The target is a bacterial BrnT family toxin.

Target sequence: MDIDFDPVKNAANIARRGLDFADAALMWREGPVVEIEDDRSDYGELRMIAVGRVRGRVCVAVYTDRGPVRRIISFRKANRREINAYQAWAAQQE

Starting nanobody, with residues numbered sequentially along each chain: QVQLVESGGGLVQAGDSLRLSCAASGRNFSTRSMGWFRQALGKEREFVAVISALRGRTYYTDSVKGRFTISRDNAKNTVYLQMNSLKPEDTAVYYCARPKAIYLNGNPIEIIPQYWGQGTQVTVSS

Computed backbone of the complex, before any changes:
Amino acid sequence: MDIDFDPVKNAANIARRGLDFADAALMWREGPVVEIEDDRSDYGELRMIAVGRVRGRVCVAVYTDRGPVRRIISFRKANRREINAYQAWAAQQE
Amino acid sequence: QVQLVESGGGLVQAGDSLRLSCAASGRNFSTRSMGWFRQALGKEREFVAVISALRGRTYYTDSVKGRFTISRDNAKNTVYLQMNSLKPEDTAVYYCARPKAIYLNGNPIEIIPQYWGQGTQVTVSS
Repeated sequence: MDIDFDPVKNAANIARRGLDFADAALMWREGPVVEIEDDRSDYGELRMIAVGRVRGRVCVAVYTDRGPVRRIISFRKANRREINAYQAWAAQQE
Repeated sequence: QVQLVESGGGLVQAGDSLRLSCAASGRNFSTRSMGWFRQALGKEREFVAVISALRGRTYYTDSVKGRFTISRDNAKNTVYLQMNSLKPEDTAVYYCARPKAIYLNGNPIEIIPQYWGQGTQVTVSS
């Protein structure tokens, strides 16, 4: 899976959160990944909210697919409510 | 606001085919997943099929796999359900829907209709 992102946005994310957008790809390697269509706004494209593990920590990524390339729009640690929801959904597939 | 109008239902015999259409109003039809649900008399509304906006991936409930095909025409803001080899068990009111889907490892684990139309009756006699 090829990953793309805005390098300026990524540099800011590393500085503020210590998280590199390139590492979001680990989410789909480590699994499980819970995904929901992002309908919070009219983006003019399909955006997805993904919740999954990155080096054992539950994180949240927003992405859009552009052909074979997955573009990461945002990447952060999950809050407690998001972790709890993720664990409940992931347990349905034991 | 989203309005969904289903058409194409009717009375058919087992083994027949029928094509349902759903005209959708509103912007951004092409960036939204669309789906079909059905409700038989005395039963809860159940998921039938969904088509993803981004790559046109389709998912079906097990009882219709291989017989039903969901498709879309973004130029006409229309989604279709081609129903082949119809069985009496397919008798239901069919609803077009704009769902919110939750996926686990790429597979839909929950499909929640957010908007749906008035429905169109499909009756399959034996």

All structures and binding outcomes here are computer predictions, not measurements.

## Candidate 1

What does R55G, in the nanobody's CDR2, do to predicted binding?

Result: It is essentially unchanged, and the starting design stays. Glycine gives up the salt bridge from R55 to target D65, and a few contacts elsewhere fade or shift. The salt bridge appears dispensable.

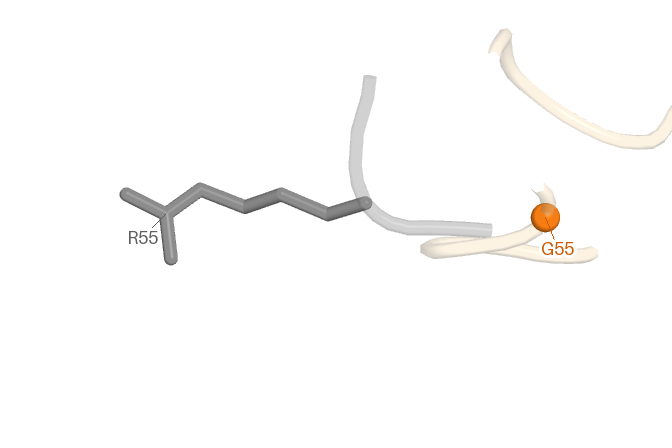
R55G, with the old binder overlaid on the new pose; close-ups show old side chains gray, new ones orange and target residues blue, though none is near enough here. Dashes in these pictures mark polar contacts in a single prediction; the discussion ignores those that don't recur across predictions.

## Candidate 2

How do T31S and R32Q in CDR1 fare together with R55D?

Result: The candidate scores below the starting design. Binder position 31 shifts from target E45 to L46, Q32 loses a faint contact with target S41, and D55 cannot keep the salt bridge to target D65. Aspartate may be unwelcome near that acid, but no mutation is isolated.

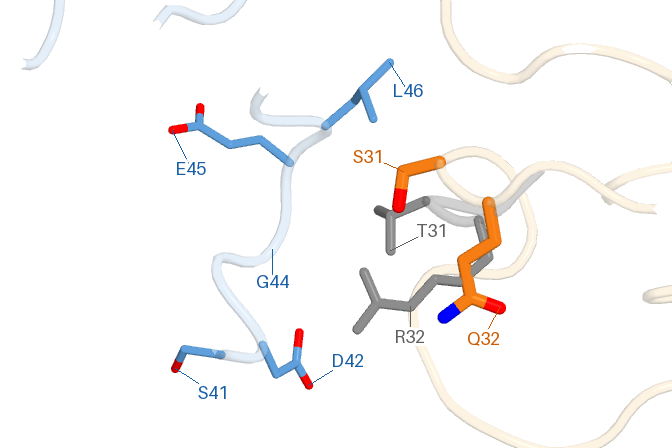
T31S and R32Q near target S41, D42, G44, E45 and L46.

## Candidate 3

What happens with T31A, L54N and G106R, one in each CDR?

Result: Predicted affinity decreases sharply, and no reliable pose emerges. Binder T31 had rested against target E45 and L54 against L46, while G106 grazed E35. Lost nonpolar contact or the bulk of arginine could each contribute.

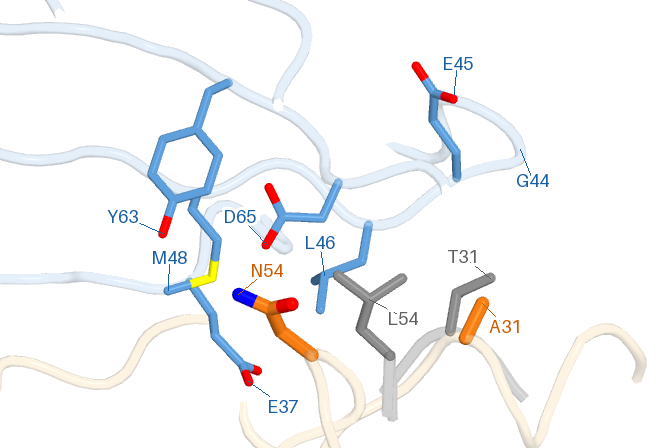
L54N and T31A near target E37, E45, L46 and M48.

## Candidate 4

How does L104W, in CDR3, compare with the starting design?

Result: It scores far below, with no dependable placement on the target. Binder L104 fits against target P32, A90 and Q93, between a loop and the end of a helix. Tryptophan is also hydrophobic, but probably too large for this space.

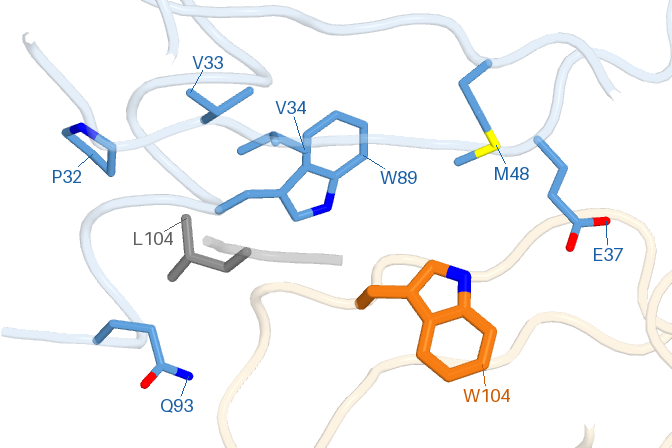
L104W, overlaid on the earlier pose, near target P32, V33, W89 and Q93.

## Candidate 5

What is the effect of combining L54F, Y103N and E110N?

Result: Predicted binding is much weaker, and the pose is uncertain. Binder Y103 had lain against target E35 and M48, with a backbone hydrogen bond to E35. L54 touched target L46, and E110 just reached W89. Removing the tyrosine ring is a plausible cause, though the other mutations may contribute.

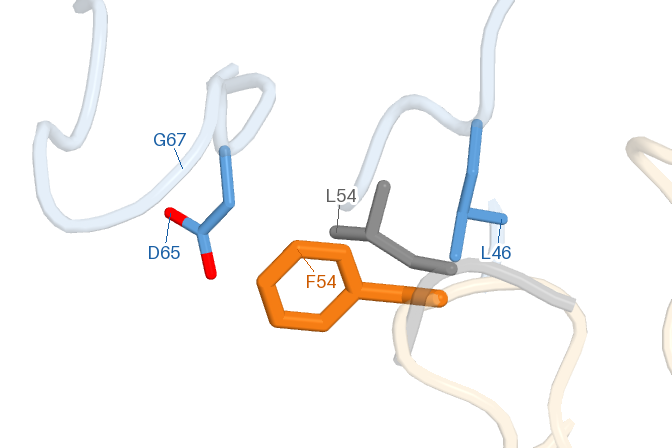
L54F, overlaid on the earlier pose, near target L46, D65 and G67.

## Candidate 6

What does N105F do in CDR3?

Result: It is predicted to weaken binding greatly, leaving no trustworthy pose. Binder N105 sits against target P32 and hydrogen-bonds to the backbone of V33 through both its own backbone and its side chain. Phenylalanine cannot make the side-chain bond and may crowd the backbone pairing.

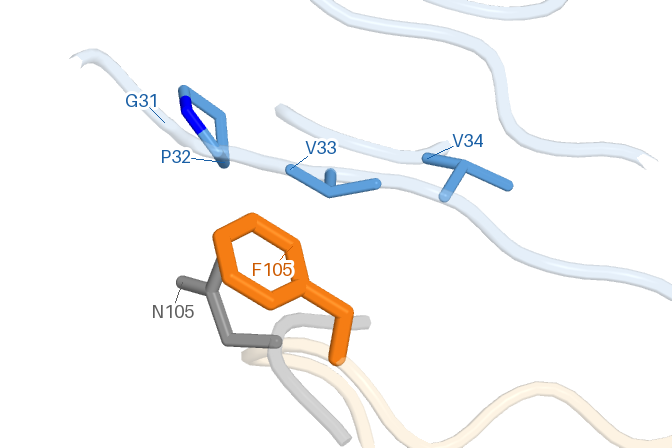
N105F, overlaid on the earlier pose, near target G31, P32, V33 and V34.

## Candidate 7

How does Y103R fare on its own?

Result: It scores far below the starting design, and the model cannot place it with confidence. A positive charge might seem suited to target E35 and E37. However, arginine probably replaces the flat ring of binder Y103 poorly against target E35 and M48.

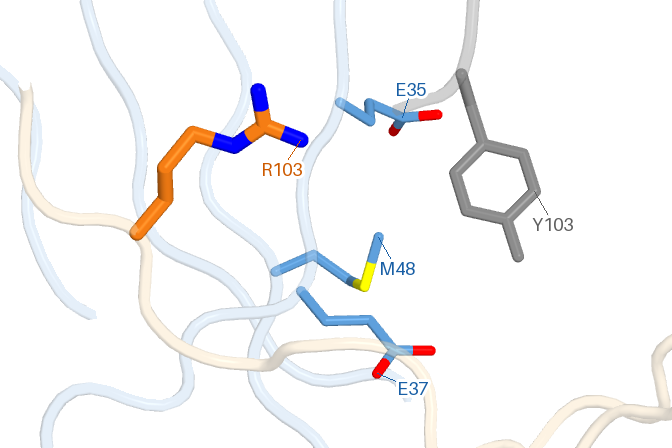
Y103R, overlaid on the earlier pose, near target E35, E37 and M48.

## Candidate 8

What about Y103D at the same position?

Result: Predicted affinity decreases steeply, again without a reliable pose. Aspartate removes the ring and brings negative charge toward the target's glutamates. Since both charges fare badly, the missing ring is the likeliest shared cause.

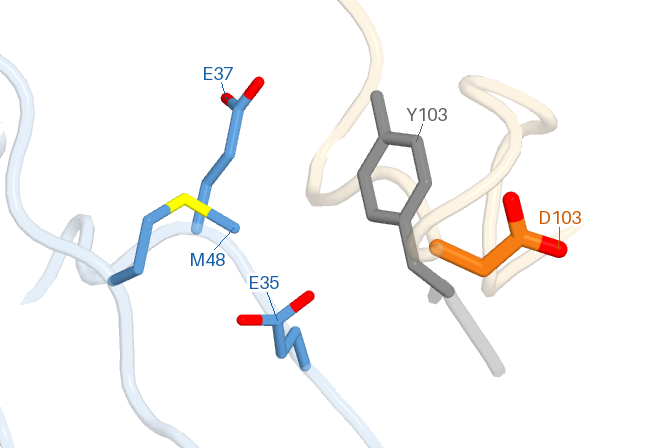
Y103D, overlaid on the earlier pose, near target E35, E37 and M48.

## Candidate 9

What happens when Y103R comes with T31N and Q114H?

Result: Predicted binding is far weaker than the starting design's, and no pose is dependable. Binder T31 had touched target E45, while Q114 had no lasting partner. Y103R alone gives a similar outcome, so little can be learned about the other two.

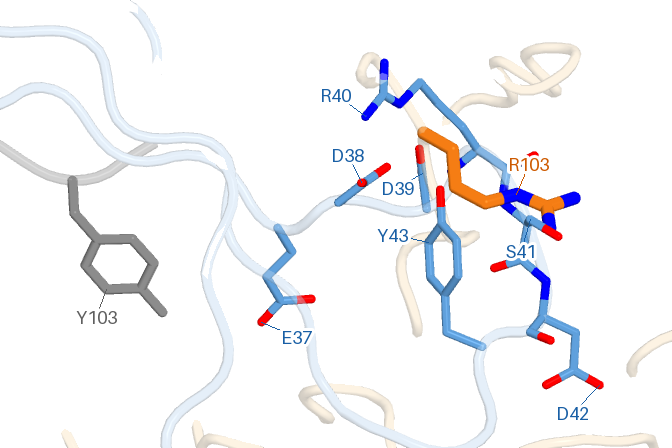
Y103R, overlaid on the earlier pose, with target residues E37 through Y43.

## Candidate 10

How does R55Y change predicted affinity?

Result: It stays about level, so the starting design remains the best design so far. Tyrosine replaces the salt bridge to target D65 with a hydrogen bond, while binder Y103 loses contact with target M48. As with glycine, position 55 seems to need no positive charge.

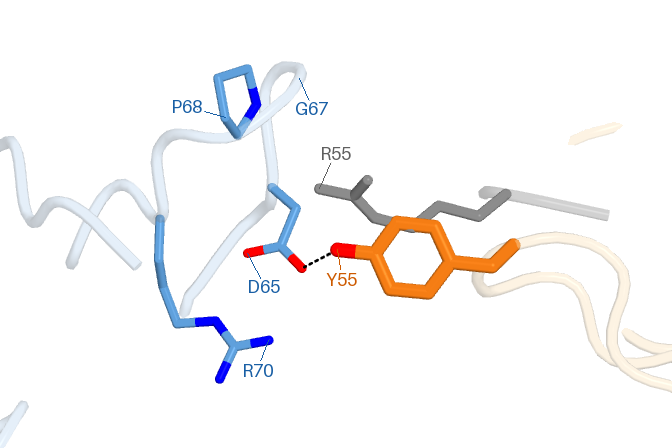
R55Y near target D65, G67, P68 and R70.

## Candidate 11

How do A101D, Y103R and N105R fare together in CDR3?

Result: The candidate scores far below the starting design and has no credible pose. It replaces the Y103 ring and the N105 amide that bonds to target V33. It also puts an acid where A101 brushed target E35, I36 and E37. Any of these could hurt.

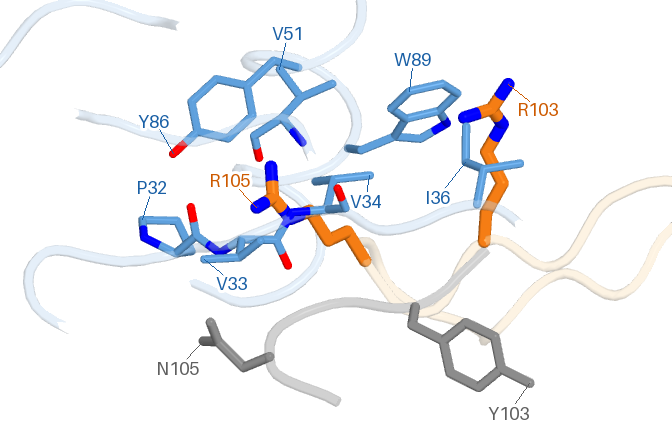
Y103R and N105R, overlaid on the earlier pose, near target P32, V33, I36 and W89.

## Candidate 12

What does S33R, in CDR1, do to predicted binding?

Result: It becomes much weaker, and the pose is unresolved. Binder S33 hydrogen-bonds to target E37. Arginine could in principle pair with that glutamate, but is probably too long for a gap that serine already spans.

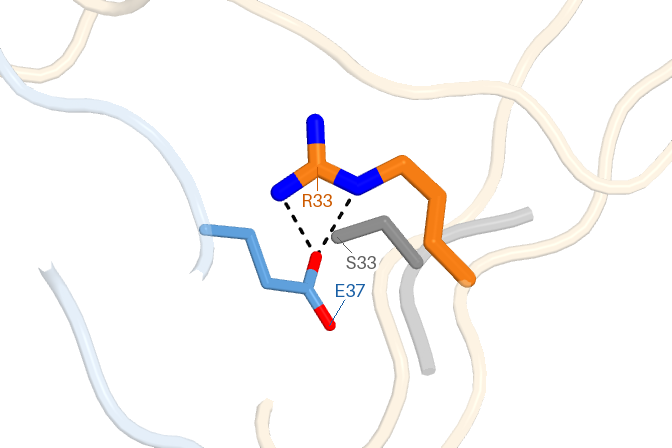
S33R beside target E37.

## Candidate 13

How does A101L compare with the starting design?

Result: Predicted affinity increases, and this becomes the best design so far. Like alanine, leucine only grazes target E35, I36 and E37. The gain appears at binder Y103, which now rests against target E37 and hydrogen-bonds to it. Leucine may act indirectly, steadying CDR3 along the target strand.

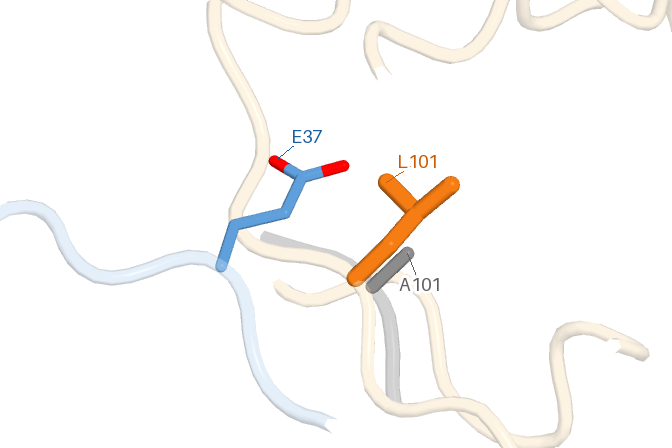
A101L beside target E37.

## Candidate 14

What happens when L54P, L101I and Y103R are made in the A101L design?

Result: They are predicted to weaken binding and are not kept. Binder R103 retains the backbone bond to target E35 but loses tyrosine's side-chain contacts with E35, E37 and M48. P54 keeps target L46 but loses M48, and I101 touches as lightly as leucine. The contacts do not explain why arginine permits a pose this time.

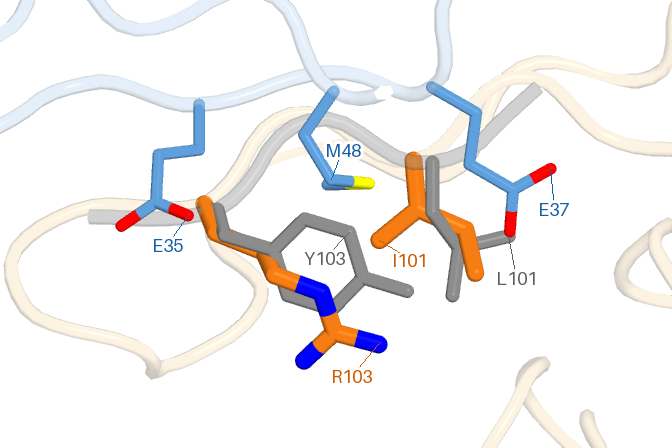
Y103R and L101I near target E35, E37 and M48.

## Candidate 15

What is the effect of R27G, T31V and A53E?

Result: The candidate scores below the best design so far. Binder V31 keeps target E45 but loses L46, E53 hardly reaches the L46 that alanine lay against, and G27 loses a faint contact with target D42. Thinner coverage of L46 may matter, and new contacts from binder R32 and S33 do not make up the loss.

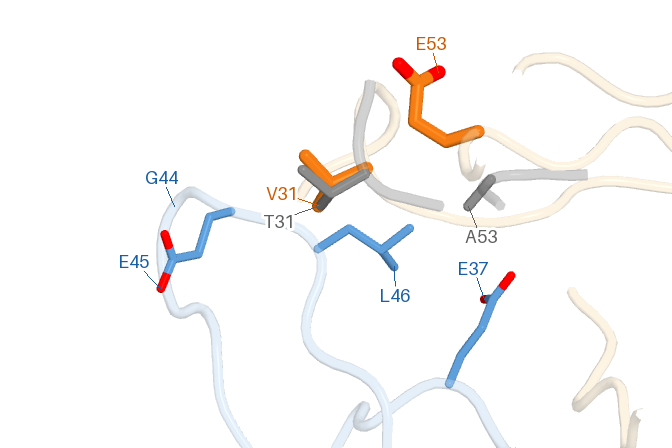
T31V and A53E near target E37, G44, E45 and L46.

## Candidate 16

How do N28M, L101A and I109K fare together?

Result: Predicted affinity decreases greatly. Binder M28 touches target D42 without asparagine's hydrogen bond, and K109 largely loses isoleucine's hydrophobic contact with target W89. With alanine back at 101, binder Y103 loses its contacts with target E37, consistent with leucine's supporting role. The mutations' separate costs are unknown.

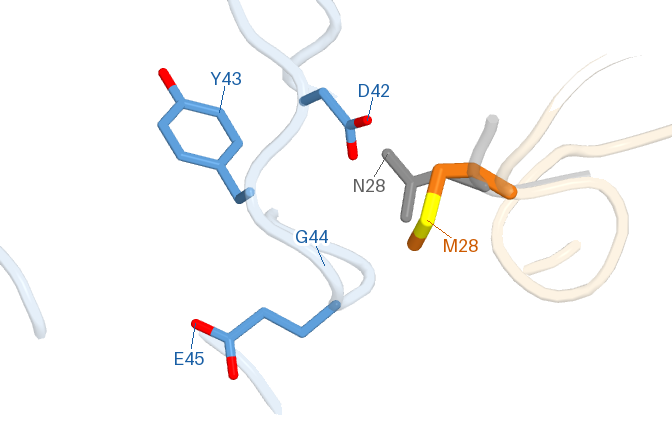
N28M near target D42, Y43, G44 and E45.

## Candidate 17

What does L101D do on its own?

Result: Predicted binding is far weaker than for the best design so far, with no reliable pose. Binder position 101 lies alongside target E35, I36 and E37. Aspartate probably repels these glutamates and removes the nonpolar support that leucine offers.

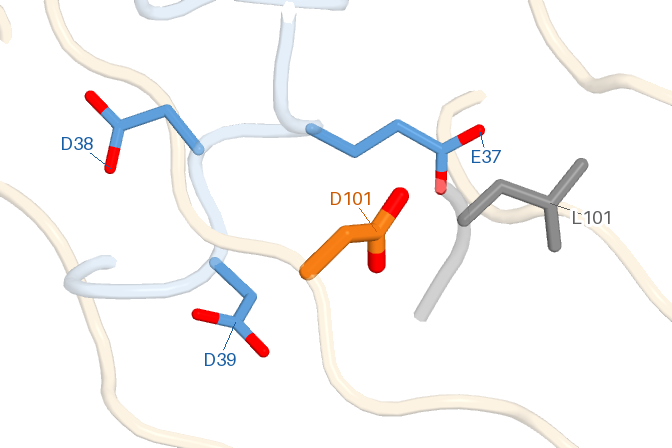
L101D, overlaid on the earlier pose, near target E37, D38 and D39.

## Candidate 18

What happens with T31I, R32Y and R55Y together?

Result: The candidate scores above the A101L design and becomes the best design so far. Binder I31 adds target G44 to its contacts with E45 and L46, while Y32 only skims D42. In the A101L design, binder R55 sits near the like-charged target R70, and Y55 replaces that pairing with a hydrogen bond.

Binder L101 also gains backbone hydrogen bonding with target E37, and K100 meets target D39. Broader coverage and relief of repulsion may both help, but no mutation can take sole credit, and R55Y alone was neutral in the starting design.

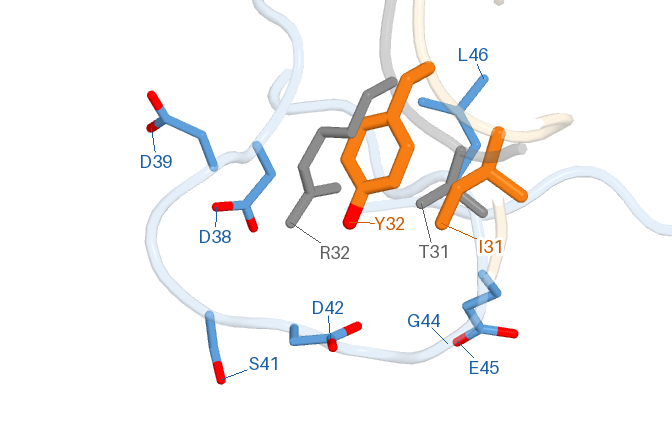
T31I and R32Y near target D42, G44, E45 and L46.

## Candidate 19

How does L54T, in CDR2, affect predicted binding?

Result: It is weaker, and the mutation is not kept. Binder L54 lies against target M48, whereas threonine only brushes L46 and M48. Neighboring binder A53 also loses contact with target L46. The shorter, more polar side chain probably covers this hydrophobic patch less well.

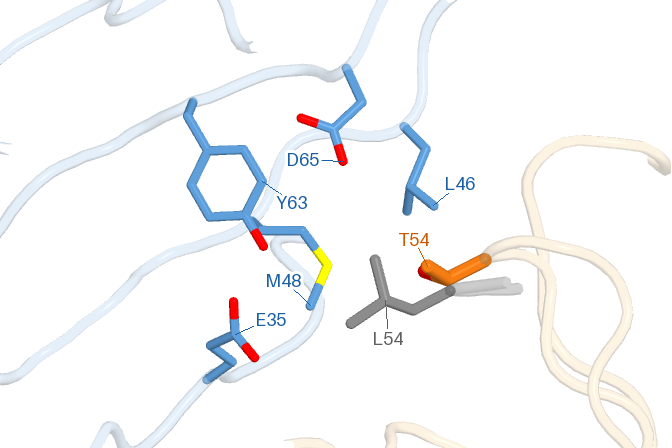
L54T near target E35, L46, M48, Y63 and D65.

## The final design

The best design overall is candidate 18, which carries T31I, R32Y, R55Y and A101L. Its predicted binding is far stronger than the starting design's, and its interface is modelled with confidence.

Final sequence: QVQLVESGGGLVQAGDSLRLSCAASGRNFSIYSMGWFRQALGKEREFVAVISALYGRTYYTDSVKGRFTISRDNAKNTVYLQMNSLKPEDTAVYYCARPKLIYLNGNPIEIIPQYWGQGTQVTVSS

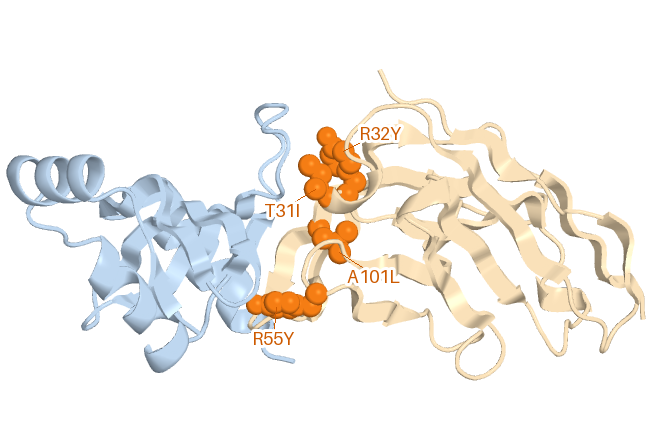
The final complex, with the target pale blue, the binder pale orange and side chains that differ from the start as orange spheres.

## What the target wants

The predictions favor a CDR3 that runs along the target from V33 to E37, anchored by backbone hydrogen bonds from binder positions 101, 103 and 105. They favor leucine at 101, tyrosine at 103 against target E35, E37 and M48, and asparagine at 105 for the backbone of target V33. A small hydrogen-bonding serine at binder position 33 also suits target E37.

Moderately sized hydrophobic side chains are favored around this core. Binder I102 and I109 meet target W89, L104 meets A90 and Q93, and I31, A53 and L54 cover the region around L46 and M48. Binder position 55 is more tolerant, with tyrosine able to hydrogen-bond to target D65 or R70.

The predictions argue against an acid at binder position 101, replacing the ring at 103 with a charged side chain, the bulkier residues tried at 33, 104 and 105, and a short polar residue at 54. Although this surface is acidic and the final binder's R27 and K100 form salt bridges with target D42 and D39, no candidate with an added arginine or lysine scores higher. Close fit appears to matter more than added positive charge.